Designing a nanobody against an Actinomycetes DUF1905 protein

The target was a DUF1905 domain-containing protein from an Actinomycetes bacterium: MDFSFSGEIWIFAGGGSWYFITLPHDLADEIQARSAGQTRGFGSIRVQAQIGTTTWSTSLFRDKKSASYILPLKKEVRLSQKLKAGQSVKVKFSLTEL

The starting binder was a 116-residue nanobody (VHH): EVKLVESGGGLVQPGGSLRLSCAASGSISDLLDAGWYRQTPGKQRDLVADIQFWNQTNYGDSVKGRFTISRDNTKNTVYLQMNSLKPEDTAVYYCYGHDLSIRDYWGQGTQVTVSS

Structure prediction before any mutation:
């Protein structure tokens, strides 16, 4: 995995239970620079992510409000690693479409 | 499995308006990102606009201020309101969706032609 960071899990409460982690700004800036001209949509970037022993495919999404990227945590990953909102976790990832 | 079907394309004069609709066979609220691409012959598909499930919208520079994307979860539909149309907007418009499992869904496309 090319990248690593720690982040706090948060919930978006606007119509369902969607769990995210926000990238630190310095890492988000590096990712944006590396992916320039190669993104799908308006800044979504395909990644292979890992928390603990669980790896899965997902995307980073550009979030204008935080000026960063957010990483969604699907239910099966949350159950496998017993993840809860408010928890800080270490995430590893690699870009898969460069 | 989500299937996407576009409608609302057609022939319109410069300065005119069209509204594209994209109906989903599955729940559109399961899509993290939904939107529209367009393609002219011999070119790659260009992203026109998208809307993310937290209601963040993005627009290509050539359409900002003229096009508006929206979604209606009760009708399971994404809309593209296209105003002040120009000949350069002539293309096949494809509905697009992206889910939590990184699956991409594409519609079959609808032709928009802007001509005097």
């Amino acid at each position: 995995m090319d990248f690593s960071f720690s982040g706090e899990i948060w919930i978006f409460a606007g119509g369902g239970s969607w769990y995210f982690i926000t990238l630190p700004h310095d890492l988000a800036d590096e990712i944006q620079a590396r992916s320039a001209g190669q993104t799908r949509g308006f800044g979504s970037i395909r990644v292979q992510a890992q928390i603990g022993t669980t790896t899965w495919s997902t995307s980073l999404f550009r979030d204008k409000k935080s000026a960063s990227y957010i990483l969604p945590l699907k239910k099966e990953v949350r159950l496998s690693q017993k993840l809860k909102a408010g928890q800080s976790v270490k995430v590893k990832f690699s870009l898969t479409e460069l | 499995e989500v299937k996407l079907v576009e409608s609302g394309g057609g022939l319109v004069q410069p300065g005119g308006s069209l509204r594209l609709s994209c109906a989903a066979s599955g729940s559109i609220s399961d899509l993290l990102d939904a939107g529209w691409y367009r393609q002219t012959p011999g070119k790659q598909r260009d992203l026109v606009a998208d809307i993310q499930f937290w209601n963040q919208t993005n627009y290509g520079d050539s359409v900002k201020g003229r096009f508006t994307i929206s979604r209606d979860n009760t009708k399971n539909t994404v809309y593209l309101q296209m105003n002040s149309l120009k000949p350069e907007d002539t293309a096949v418009y494809y509905c697009y969706g992206h889910d939590l499992s990184i699956r991409d869904y594409w519609g079959q496309g609808t032709q928009v032609t802007v001509s005097s």

The site combined an aromatic patch on the target (F12, W18, F20, F61), a loop carrying F42, and several basic side chains. At the outset, the binder's L32, F53 and W54 covered the patch, its residues 56 to 58 hydrogen-bonded to target K64, and CDR3 lay against target R46 and the S57 to S59 strand. Numbering is sequential along each chain, without an antibody scheme. All structures and binding outcomes here were computed rather than measured.

Each candidate was made from the best design so far, called the template, and compared with it.

The predicted affinity of the D33V variant came out even with the starting template. In CDR1, aspartate had only grazed target F61, whereas valine packed against the ring. That suited an aromatic neighbour but brought no clear benefit here, and it was not kept.

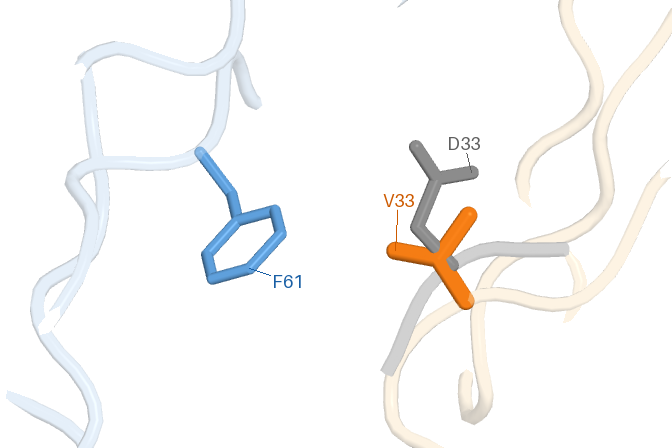
D33V beside target F61, with the old side chain in gray, the new one in orange and the target in blue. Each close-up shows one of several predicted models, with close polar atoms joined by dashes; the text follows the consensus of the predictions, so the two can differ.

N58I/H98T was predicted to bind more weakly than the template. N58 in CDR2 had rested on target F42 and hydrogen-bonded to K64, while H98 in CDR3 had bonded to target R46 and S59 and touched F61. The candidate could not be placed reliably, so lost polar contacts at either position were only a possible cause.

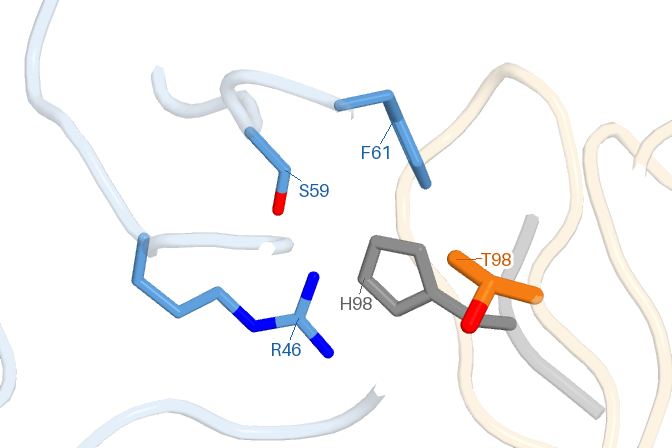
H98T with target R46, S59 and F61.

Carrying D104L, the binder was essentially unchanged in predicted binding. This CDR3 substitution traded salt bridges to target R40 and R46 for a glancing contact with R40, and binder H98 and I102 lost contacts too. Those bridges apparently contributed little overall.

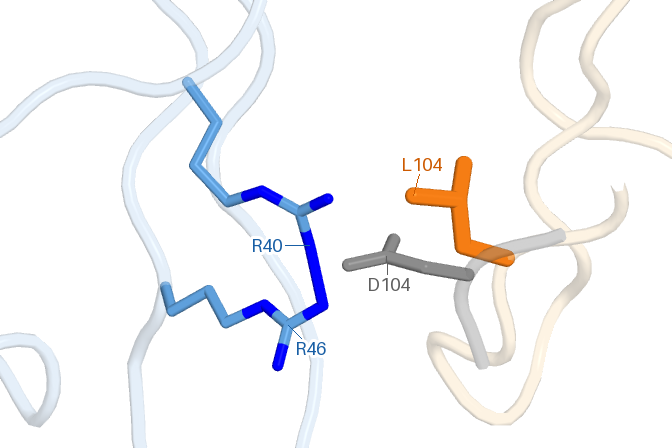
D104L with target R40 and R46.

Following W54R, modelled binding was about the same. The CDR2 tryptophan had lain against target F12, F20, F61 and I70. Arginine instead touched target W10 and F12 and formed a salt bridge with D63, though close to the positive K65. Binder F53 picked up target I70, so gains and losses may have cancelled.

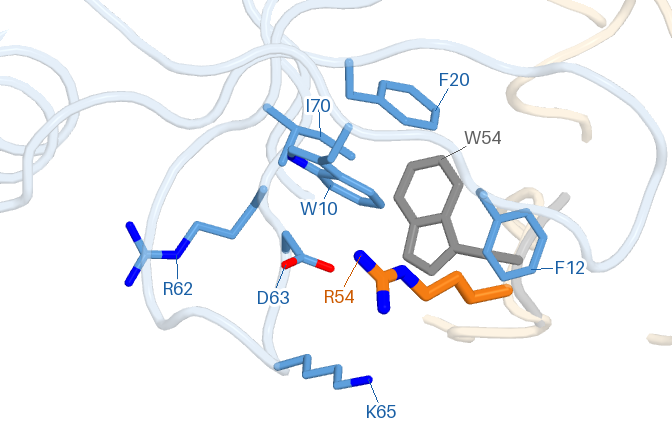
W54R among target W10, F12, F20, D63, K65 and I70.

Set against the template, D33E/D104K came out level in computed affinity. The longer E33 packed against target F61, while K104 replaced the salt bridges with a positive charge near target R46. Either both changes mattered little or one offset the other.

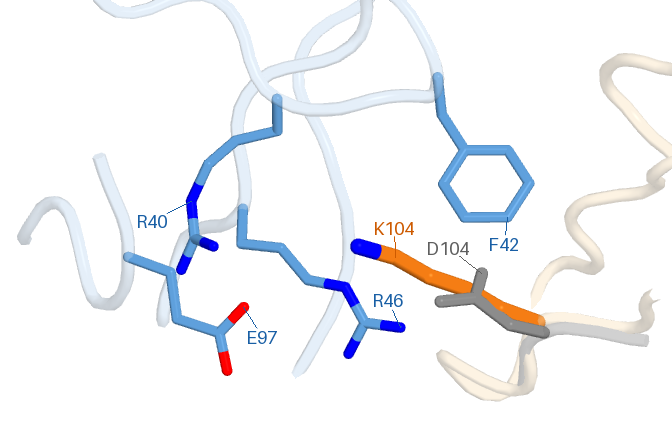
D104K with target R40, F42, R46 and E97.

S29R/I102L was predicted to be equivalent to the template. Position 29 in CDR1 only brushed target W18 with either side chain. In CDR3, leucine kept the backbone hydrogen bond to target R46, while its packing shifted from R46, S57 and T58 to S57, T58 and S59.

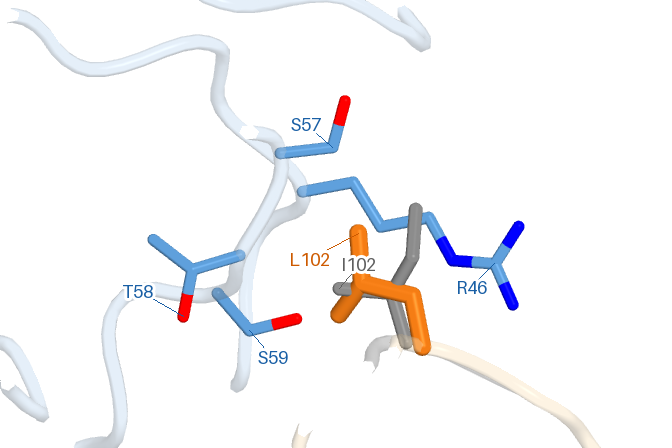
I102L with target R46, S57, T58 and S59.

With S29R/D104T, the binder was expected to bind about as well as before. R29 again skimmed target W18, T104 made no lasting contact, and binder H98 lost its hydrogen bond to target S59. The acid at 104 again looked dispensable.

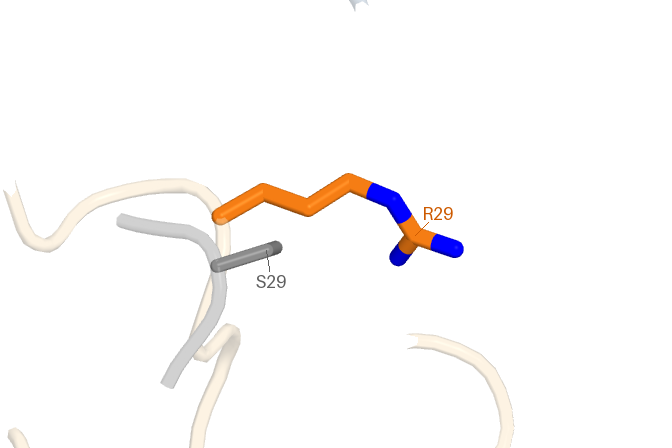
S29R, with no target residue near enough to be drawn.

Following T57Y/D104Y, predicted binding was reduced. T57 in CDR2 had bonded to target K64 through its backbone, and D104 had paired with target R40 and R46. A bulky ring may have fitted poorly at either position, but there was no trustworthy model of the complex to show it.

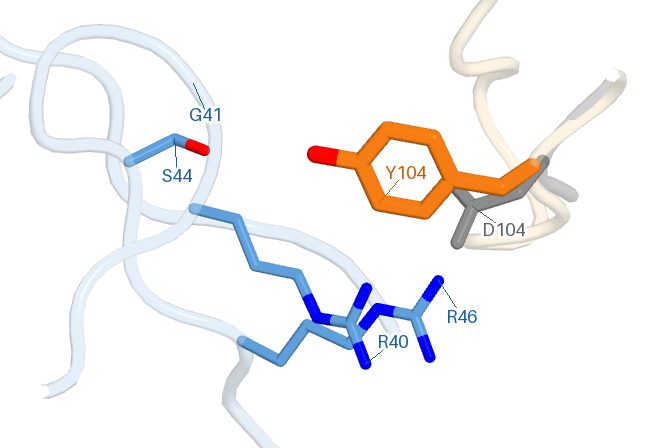
D104Y with target R40, G41, S44 and R46.

The computed affinity of L32Q/Y59R came out behind the template's. L32 in CDR1 had nestled among target W18, F61 and P72, while Y59 in CDR2 had hardly reached target F42. A polar glutamine plausibly suited that hydrophobic cluster less well, but the binding mode was uncertain and neither substitution was tried alone.

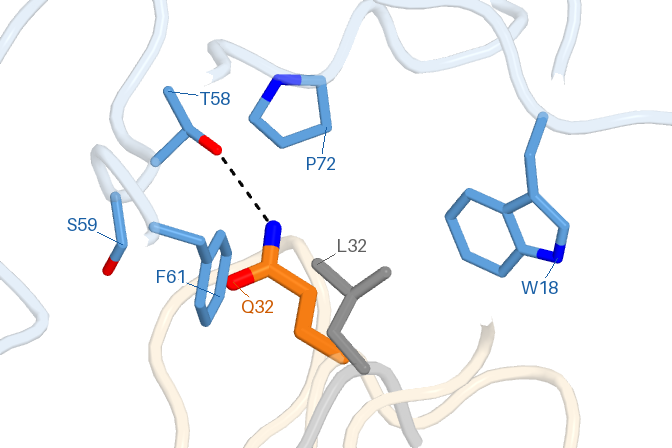
L32Q with target W18, T58, S59, F61 and P72.

S101D/I102L was predicted to be stronger than the template and took its place. In CDR3, S101 had scarcely met target K74, whereas aspartate formed a salt bridge with it. L102 preserved isoleucine's backbone bond to target R46 and its packing on R46, S57 and T58. The charge pair was the visible difference, although the gain belonged to the substitutions together.

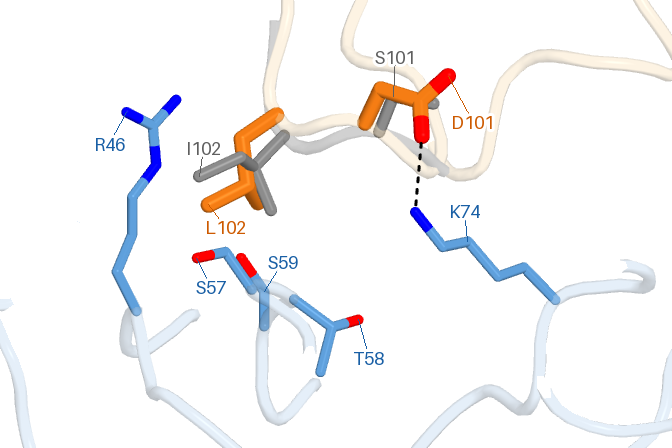
S101D/I102L with target R46, S57, T58, S59 and K74.

Carrying Y96P/L100I, the binder was impaired in predicted binding relative to the new template. Y96 had made no stable target contact, while L100 had leaned on target W18, P72 and K74. Proline might have distorted the base of CDR3, or the beta-branched isoleucine might have fitted badly. No dependable structure emerged to separate those ideas.

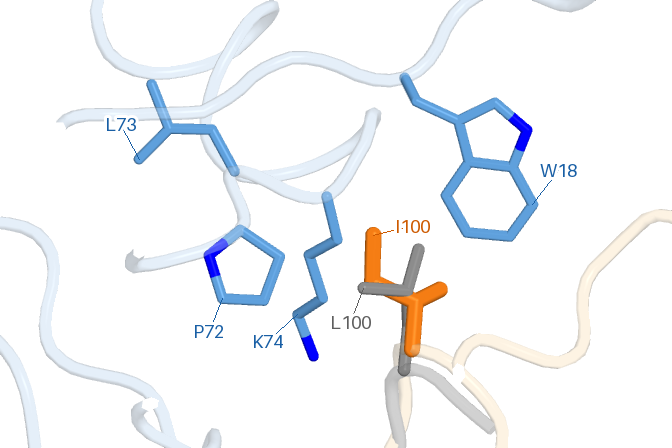
L100I with target W18, P72, L73 and K74.

After N58Y, modelled binding fell. The compact asparagine had both touched target F42 and hydrogen-bonded to K64. Tyrosine's placement was unresolved, but this single substitution suggested that a small polar group served better than a large ring, even next to an aromatic residue.

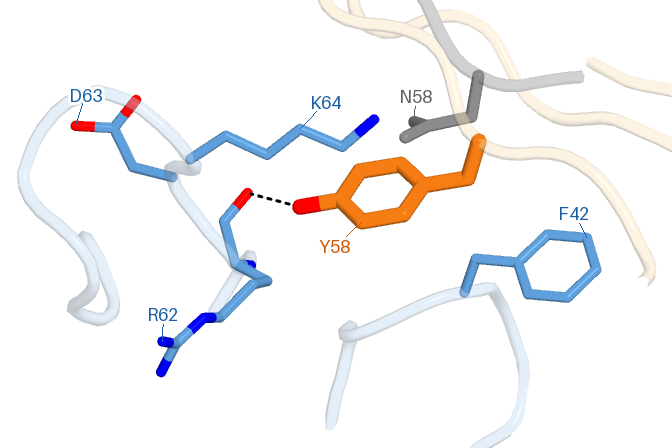
N58Y with target F42, R62, D63 and K64.

F53Y/L100E came out ahead in predicted affinity, and both substitutions entered the template. In CDR2, Y53 stayed on target F12 and W18, gave up F20, and reached G14 and G16, hydrogen-bonding to the G16 backbone. Glycines leave their backbone accessible to such polar partners. E100 lost target P72 but still lay along W18 and K74, putting an acid near the lysine. Either change could have supplied the gain.

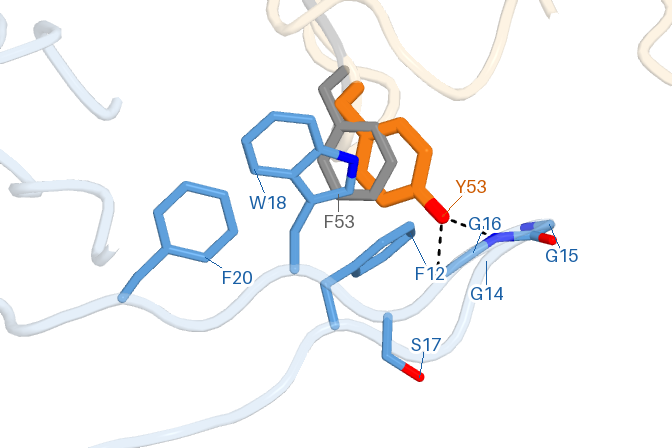
F53Y with target F12, G14 to G16, W18 and F20.

N55R/E100I was predicted to be far weaker than that template. N55 in CDR2 had lightly touched target F12, and arginine found no steady partner. I100 contacted target W18 and K74 just as glutamate had, so the contacts did not explain the large drop. Adding a positive charge and removing a negative one near a basic site may have contributed.

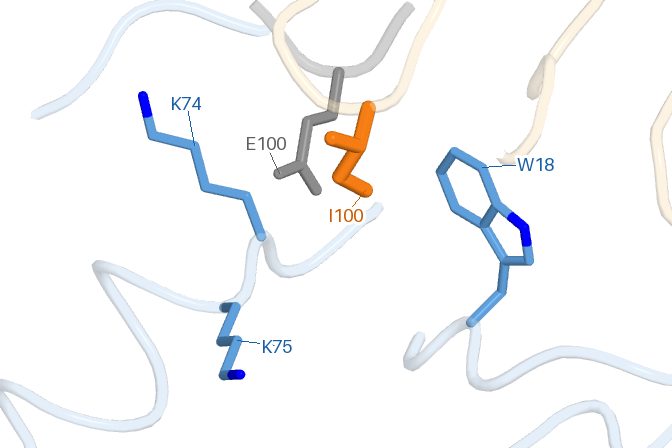
E100I with target W18, K74 and K75.

With D33E/Y53F, the binder's computed binding was little changed. Position 33 remained at the edge of target F61. F53 kept target F12, G16 and W18 but lost the G14 contact and the hydrogen bond to G16, suggesting that the tyrosine hydroxyl was not essential. The template retained D33 and Y53.

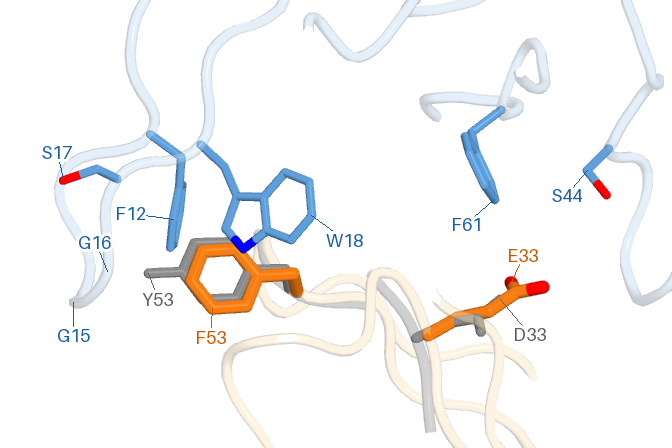
D33E/Y53F with target F12, G16, W18 and F61.

Following D33V on this template, predicted binding was enhanced, and the substitution was carried forward. Valine again turned a marginal contact with target F61 into packing, and this time binder framework residue N73 gained a hydrogen bond to the backbone of target G14. The same substitution had been neutral in the starting design, so its value seemed to depend on the intervening changes.

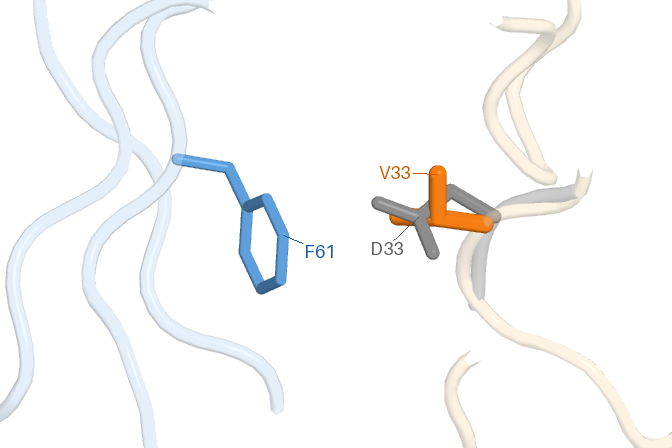
D33V with target F61.

The modelled affinity of W54I came out far behind the template's. Isoleucine still touched target F12, F20 and I70, but lost tryptophan's contact with F61 and its hydrogen bond to D63. A regained salt bridge between binder D104 and target R46 did not compensate. Since arginine had been tolerated earlier, reach and a polar group for target D63 may have mattered more than hydrophobicity alone.

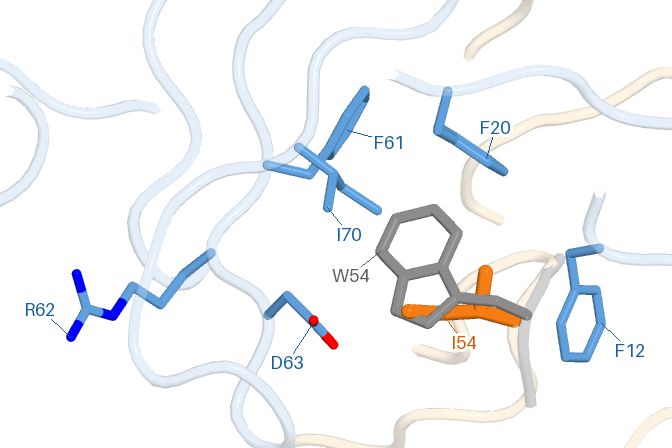
W54I with target F12, F20, F61, D63 and I70.

D50E was computed to be weaker than the template. Both acids at this CDR2 position lay against target F42, but binder Y53 lost target G14, and binder D101 came near the similarly charged target E76. The extra methylene may have nudged the wider interface out of position.

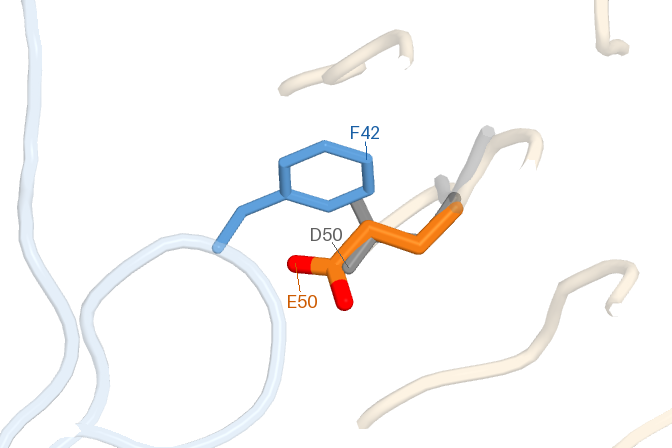
D50E with target F42.

Carrying S29A, the binder was unchanged in predicted binding, and serine stayed. In this template, residue 29 hydrogen-bonded to target W18 through its backbone, which alanine did as well.

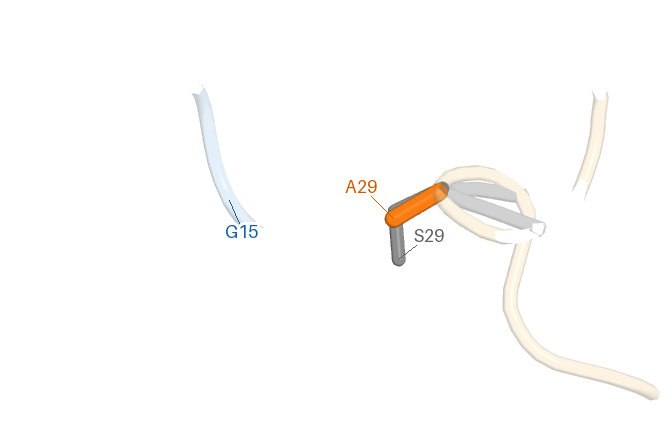
S29A with target G15.

The best design overall carried D33V/F53Y/L100E/S101D/I102L and was predicted to bind far better than the start, with a confidently modelled interface: EVKLVESGGGLVQPGGSLRLSCAASGSISDLLVAGWYRQTPGKQRDLVADIQYWNQTNYGDSVKGRFTISRDNTKNTVYLQMNSLKPEDTAVYYCYGHDEDLRDYWGQGTQVTVSS

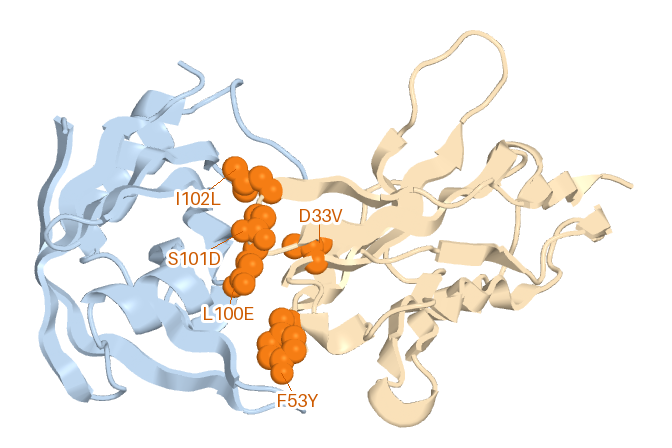
The final complex, with the target in pale blue, the binder in pale orange and the substituted side chains as orange spheres.

Taken together, the predictions favored a binder that covered the target's aromatic patch, with aliphatic side chains at 32 and 33, an aromatic ring at 53, and a long side chain at 54 able to both pack and bond to target D63. Beside this core, binder L47, D50 and N58 rested on target F42, while Q56, T57 and N58 held target K64. In CDR3, the favored designs placed acids at 100 and 101 by target K74 and leucine at 102 along the strand, although these arrived in paired substitutions. Binder positions 29 and 104 were comparatively permissive.

The predictions argued against a short, purely hydrophobic residue at 54, a bulky ring at 58 and a longer acid at 50. Less directly, they also disfavored a polar residue at 32, and isoleucine at 100 combined with either proline at 96 or, especially, arginine at 55.